# Designing a nanobody against a DUF2249 protein

Our target is a DUF2249 domain-containing protein from Chloroflexota.

Target sequence, possibly a single domain: MQSVQEIDLRGVPMPGHLKRAISALNEVAEGSEIILTTDQDVVMKYVPSAAAQLRIRVHMSMPAENLWELTLKPTNKEY

Starting nanobody, numbered sequentially along the chain: QVQLVESGGGLVQAGGSLRLSCAASESIAYSIVGGWFRQAPGPEREFVATIDNGNRNAYYRNSVKGRFTISRDNAKNTVYLQMNNMKPEDTAVYYCAAFRLRLGGPLYLTIYWGQGTQVTVSS

Every structure and binding outcome here is predicted from modeled complexes, and none is measured.

## 1. Isoleucine 32 to glutamate and glycine 105 to proline

We begin by changing the binder's isoleucine 32 to glutamate and glycine 105 to proline, and we get a weaker predicted binder than the starting design. Ile32, in CDR1, originally packs against the target's Leu18 and Tyr46, while Gly105, in CDR3, only grazes its Leu54. The variant has no reliable pose. A charge beside greasy side chains could be costly, as could a stiffened loop, and we cannot separate the two. The starting design remains the running best.

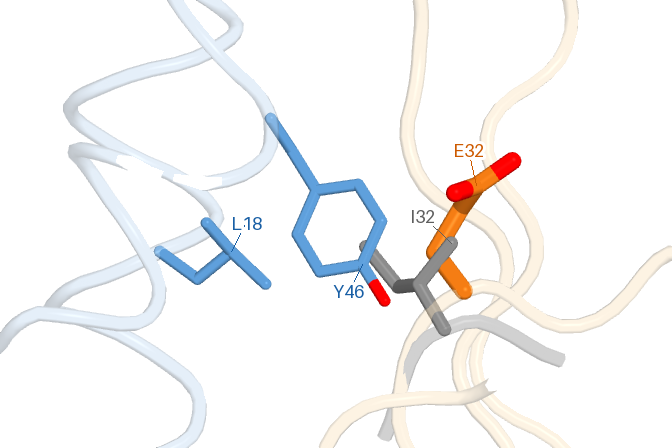
Isoleucine 32 to glutamate near the target's Leu18 and Tyr46, with the old side chain in gray, the new one in orange and target residues in blue. Dashes in these pictures mark polar contacts in a single prediction; only those that persist from model to model count as bonds in the text.

## 2. Leucine 109 to phenylalanine

Next we assess leucine 109 to phenylalanine, and its computed binding falls below that of the running best. This CDR3 leucine lies against Leu18, Lys19 and Ile22 on a target helix. With the ring in its place, the complex cannot be modeled with confidence. Both side chains are hydrophobic, so the trouble may be shape. We keep leucine.

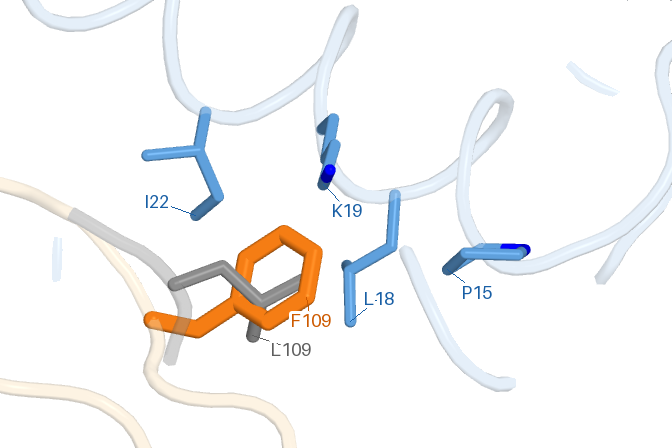
Leucine 109 to phenylalanine, with the target's Pro15, Leu18, Lys19 and Ile22.

## 3. Tyrosine 59 to tryptophan

On this prediction, changing tyrosine 59 to tryptophan would weaken binding. Tyr59, in CDR2, both rests on the target's Asp41 and hydrogen-bonds to it. Tryptophan yields no convincing pose, perhaps because its double ring is too bulky here. We leave it behind.

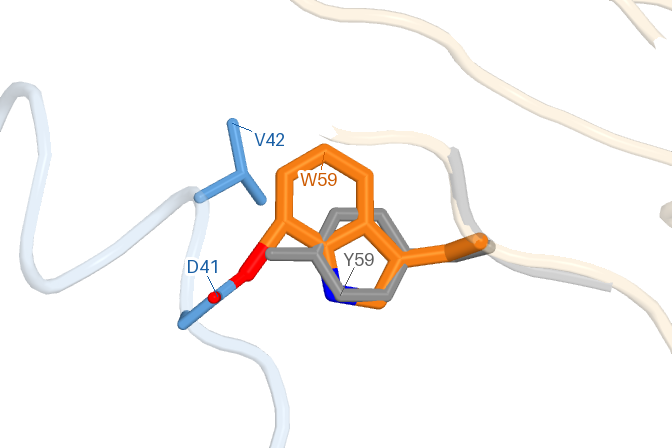
Tyrosine 59 to tryptophan, beside the target's Asp41 and Val42.

## 4. Valine 33 to phenylalanine

Valine 33 to phenylalanine comes out as lowering predicted affinity. Val33, in CDR1, just brushes the target's Leu18 and Val42. You might read that as a gap to fill, but the phenylalanine variant finds no dependable placement, so there may be less room than it seems. Valine stays.

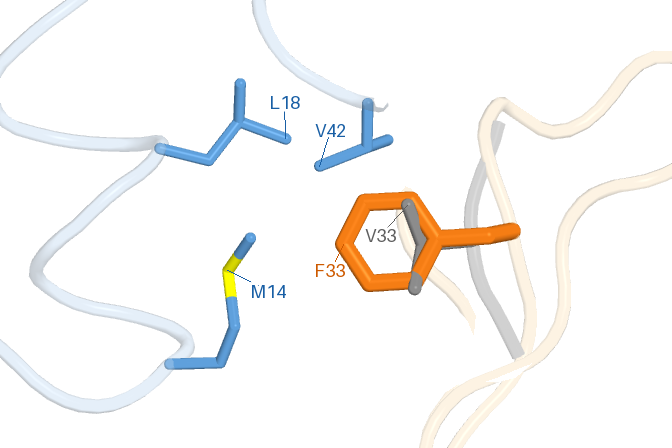
Valine 33 to phenylalanine, with the target's Met14, Leu18 and Val42.

## 5. Phenylalanine 99 to serine and isoleucine 111 to arginine

When we change phenylalanine 99 to serine and isoleucine 111 to arginine, predicted affinity drops sharply. Both sit in CDR3, where Phe99 covers the target's Met14, Pro15 and Leu18, and Ile111 also leans on Pro15. The variant's pose is uncertain. Two polar side chains probably suit this nonpolar patch poorly, though we cannot divide the blame. We keep neither.

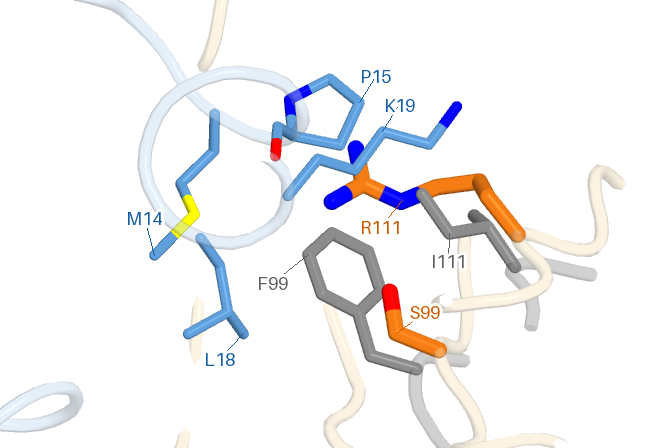
Phenylalanine 99 to serine and isoleucine 111 to arginine, laid onto the earlier design's pose near the target's Met14, Pro15, Leu18 and Lys19.

## 6. Threonine 50 to valine

Built into the running best, threonine 50 to valine tightens modeled binding. Thr50, in CDR2, hardly reaches Met14 on a target loop, whereas valine packs against it. We have swapped a hydroxyl for a methyl at nearly the same size, which plausibly suits a methionine neighbor. Elsewhere, the binder's Asn57 gains contact with the target's Asp41, while its Leu107 and Leu109 let go of the target's Ala50 and Ile22, respectively. We carry Val50 forward.

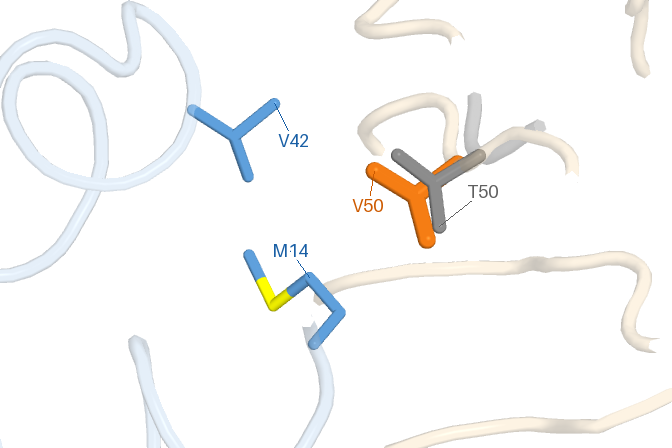
Threonine 50 to valine, beside the target's Met14 and Val42.

## 7. Aspartate 52 to glutamate

The binder with aspartate 52 changed to glutamate is a far weaker predicted hit than the running best. Asp52, in CDR2, lies against the target's Lys45 and forms a salt bridge with it. Glutamate keeps the charge and adds one methylene, yet gives no trustworthy pose. One possibility is that the longer arm puts its charge too near the target's Asp41. We discard the change.

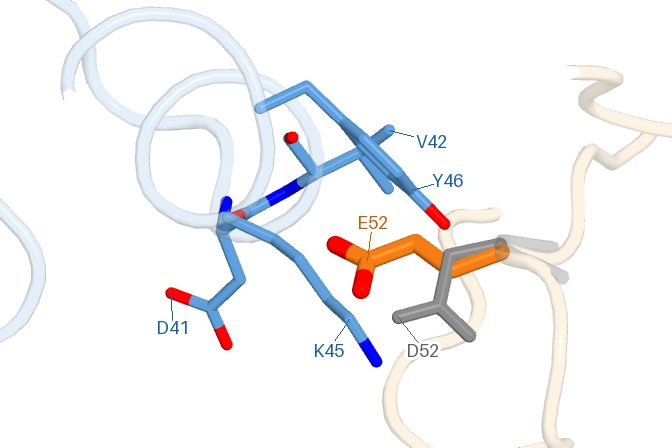
Aspartate 52 to glutamate, laid onto the earlier design's pose among the target's Asp41, Val42, Lys45 and Tyr46.

## 8. Aspartate 52 to tyrosine

Now take aspartate 52 to tyrosine, whose computed binding is stronger than that of the running best. The salt bridge to the target's Lys45 goes, but tyrosine hydrogen-bonds to Asp41 and packs against Asp41, Val42 and Tyr46. A neutral ring with a polar tip seems to suit this mixed surface better than either acid.

The neighbors adjust too. The binder's Asn53 settles against the target's Lys45 and loses a hydrogen bond to Tyr46. The binder's Ile32 comes off the target's Leu18, and its Val50 comes off Met14. Tyr52 joins the running best.

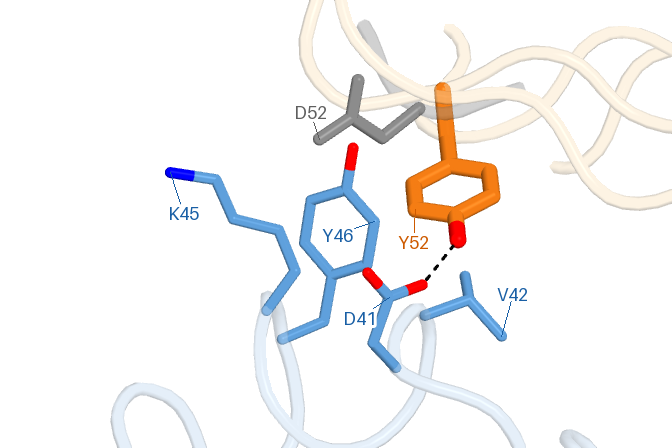
Aspartate 52 to tyrosine, among the target's Asp41, Val42, Lys45 and Tyr46.

## 9. Isoleucine 111 to valine

Changing isoleucine 111 to valine would, on this prediction, make binding much weaker. Ile111 by now reaches both Pro15 and Lys19 of the target, and valine, one carbon shorter, keeps only Pro15. Reaching the lysine may matter, although so small a difference hardly explains so large a drop. We keep isoleucine.

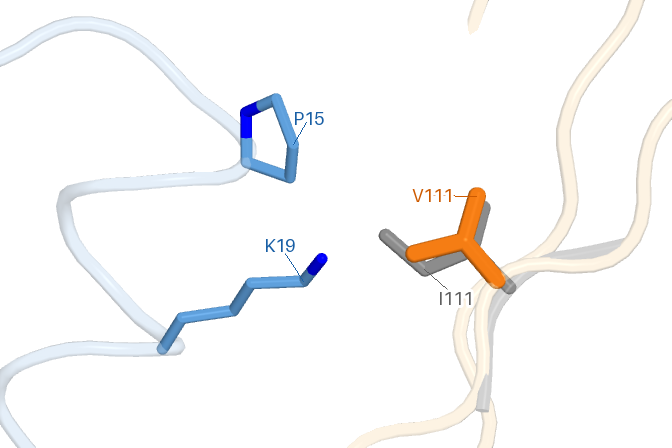
Isoleucine 111 to valine, beside the target's Pro15 and Lys19.

## 10. Tyrosine 59 to leucine and proline 106 to arginine

The variant pairing tyrosine 59 to leucine with proline 106 to arginine is predicted to enhance affinity greatly. Tyr59 now rests on the target's Gln40, and leucine does the same. In CDR3, Pro106 only skims the target's Asn26, whereas arginine lies along it and forms a salt bridge with Glu30. The binder's Leu103, Leu107 and Leu109 also gain packing on the target's Leu54, Ala50 and Ile22, respectively.

It is tempting to say that the salt bridge anchors the loop, but neither change is tested alone, so the credit belongs to the pair. Both go forward.

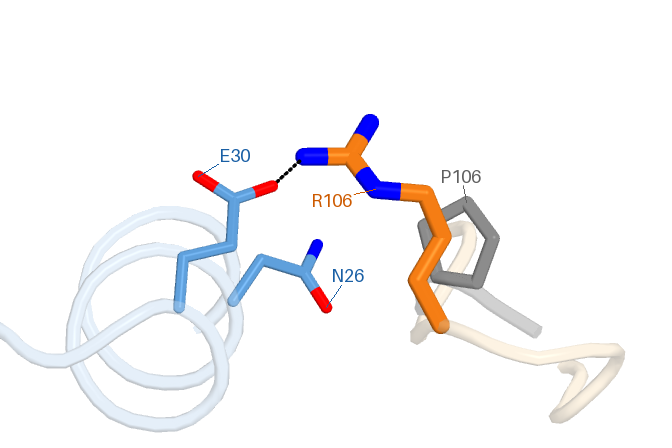
Proline 106 to arginine, with the target's Asn26 and Glu30.

## 11. Phenylalanine 99 to glutamine

With phenylalanine 99 to glutamine, expected affinity decreases. The ring sits firmly on the target's Met14, Pro15 and Leu18, and glutamine makes only glancing contact with them. The binder's Leu103 also leaves the target's Leu54, and its Ile111 leaves Lys19. A flexible amide is probably a poor substitute for a broad hydrophobic face. Phe99 stays.

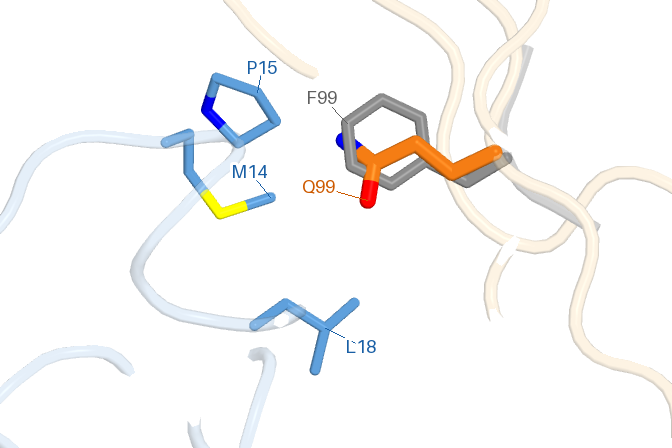
Phenylalanine 99 to glutamine, with the target's Met14, Pro15 and Leu18.

## 12. Leucine 109 to serine

Introduced into the running best, leucine 109 to serine greatly loosens modeled binding. Of the target's Leu18, Lys19 and Ile22, serine holds only the last. The binder's Phe99 also trades the target's Met14 and Pro15 for Ile22, as if sliding toward the vacancy. Together with step 2, this suggests a site fitted to a medium-sized aliphatic side chain. We retain leucine.

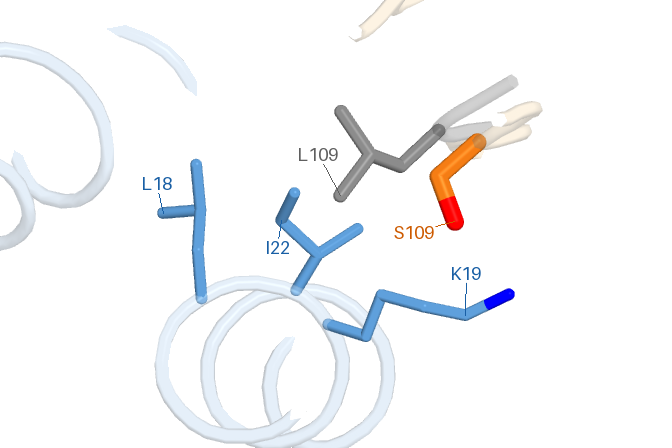
Leucine 109 to serine, with the target's Leu18, Lys19 and Ile22.

## 13. Valine 33 to alanine

Changing valine 33 to alanine gives a predicted binder comparable to the running best. Valine lightly touches the target's Met14, Leu18, Val42 and Tyr46, while alanine makes no lasting contact. The binder's Phe99 also loses the target's Leu18. These contacts are apparently dispensable here, but with nothing gained, we stay with valine.

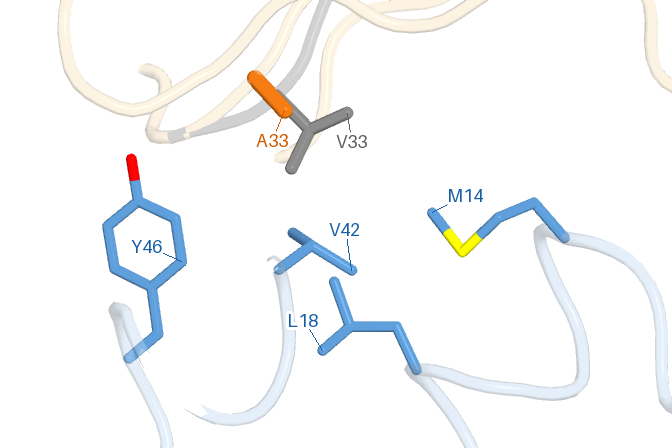
Valine 33 to alanine, with the target's Met14, Leu18, Val42 and Tyr46.

## 14. Isoleucine 32 to lysine

For isoleucine 32 to lysine, computed binding is weaker than that of the running best. Both residues pack against the target's Tyr46 and hydrogen-bond to it through their backbone, so the local contacts do not explain the result. Farther away, the binder's Leu109 loses the target's Ile22, which may reflect a shift in fit. Isoleucine remains.

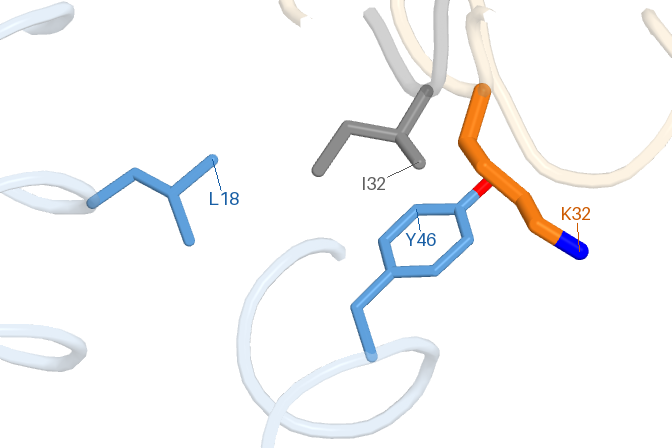
Isoleucine 32 to lysine, near the target's Leu18 and Tyr46.

## 15. Valine 33 to tryptophan

The prediction for valine 33 to tryptophan is that binding would weaken. Where valine makes only light contact, tryptophan packs against the target's Leu18 and Tyr46 and hydrogen-bonds to Tyr46. But look at the rest of the binder: Ile32 loses its backbone hydrogen bond to the target's Tyr46, Phe99 loses Leu18, and Leu109 loses Ile22. The ring seems to win its contacts at its neighbors' expense, and we set it aside.

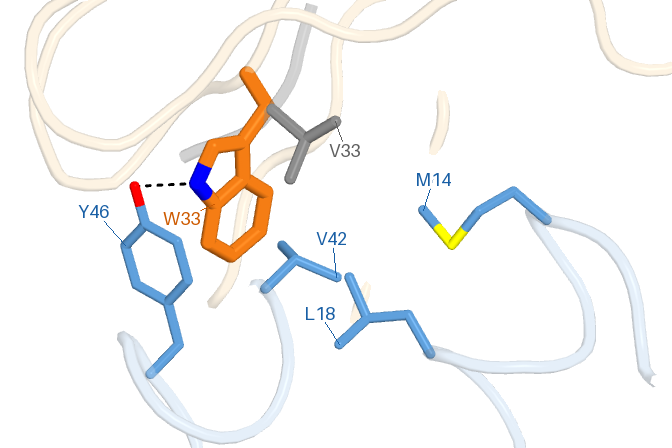
Valine 33 to tryptophan, with the target's Met14, Leu18, Val42 and Tyr46.

## 16. Valine 33 to serine

Valine 33 to serine registers as lowering predicted affinity. Like alanine, serine gives up valine's light contacts, and the binder's Phe99 again leaves the target's Leu18. Since alanine is tolerated, those losses cannot be the whole explanation. A hydroxyl may simply be unwelcome in these largely nonpolar surroundings. We keep valine.

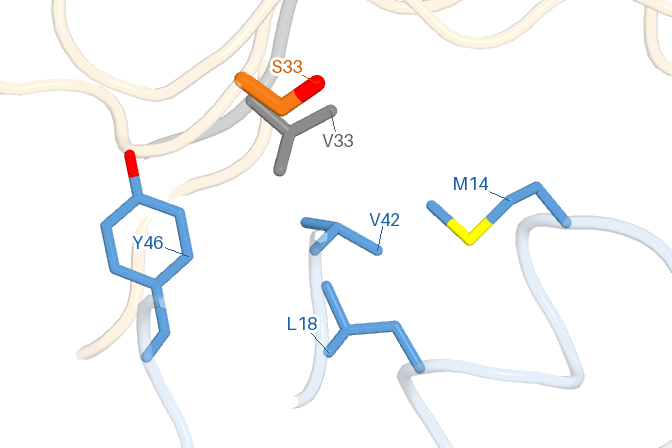
Valine 33 to serine, with the target's Met14, Leu18, Val42 and Tyr46.

## What this target wants

The best design overall comes from step 10 and carries threonine 50 to valine, aspartate 52 to tyrosine, tyrosine 59 to leucine and proline 106 to arginine. Its interface is modeled with confidence, and it is predicted to bind far more strongly than the starting design.

Final sequence: QVQLVESGGGLVQAGGSLRLSCAASESIAYSIVGGWFRQAPGPEREFVAVIYNGNRNALYRNSVKGRFTISRDNAKNTVYLQMNNMKPEDTAVYYCAAFRLRLGGRLYLTIYWGQGTQVTVSS

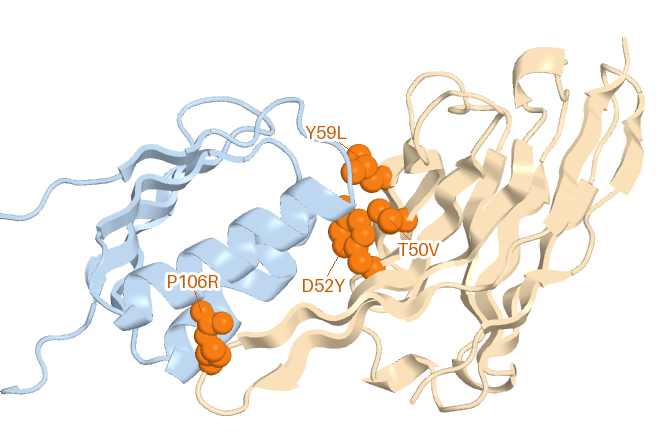
The final complex, with the target in pale blue, the binder in pale orange and the side chains that differ from the start as orange spheres.

The predictions favor well-fitted hydrophobic cover over the target's Met14, Pro15, Leu18, Lys19 and Ile22. The binder supplies it with an aromatic ring at 99, leucine at 109, isoleucine at 111 and valine at 50, which is back against Met14 in the final model. Its framework residues Phe37 and Phe47 and its CDR3 leucines 101, 103 and 107 extend that cover, though we never vary them.

Around this core, the predictions favor tyrosine at binder position 52, hydrogen-bonding to the target's Asp41, and isoleucine at 32, against its Tyr46. They also favor, as a pair, leucine at 59 by the target's Gln40 and arginine at 106 facing its Glu30. Binder position 33 does best with a small nonpolar side chain, valine or alanine.

They argue against polar replacements at binder positions 32, 33, 99 and 109, larger rings at 33, 59 and 109, glutamate at 52 and a shorter side chain at 111. Above all, they favor changes that suit their own patch of the target while preserving the fit of the hydrophobic core.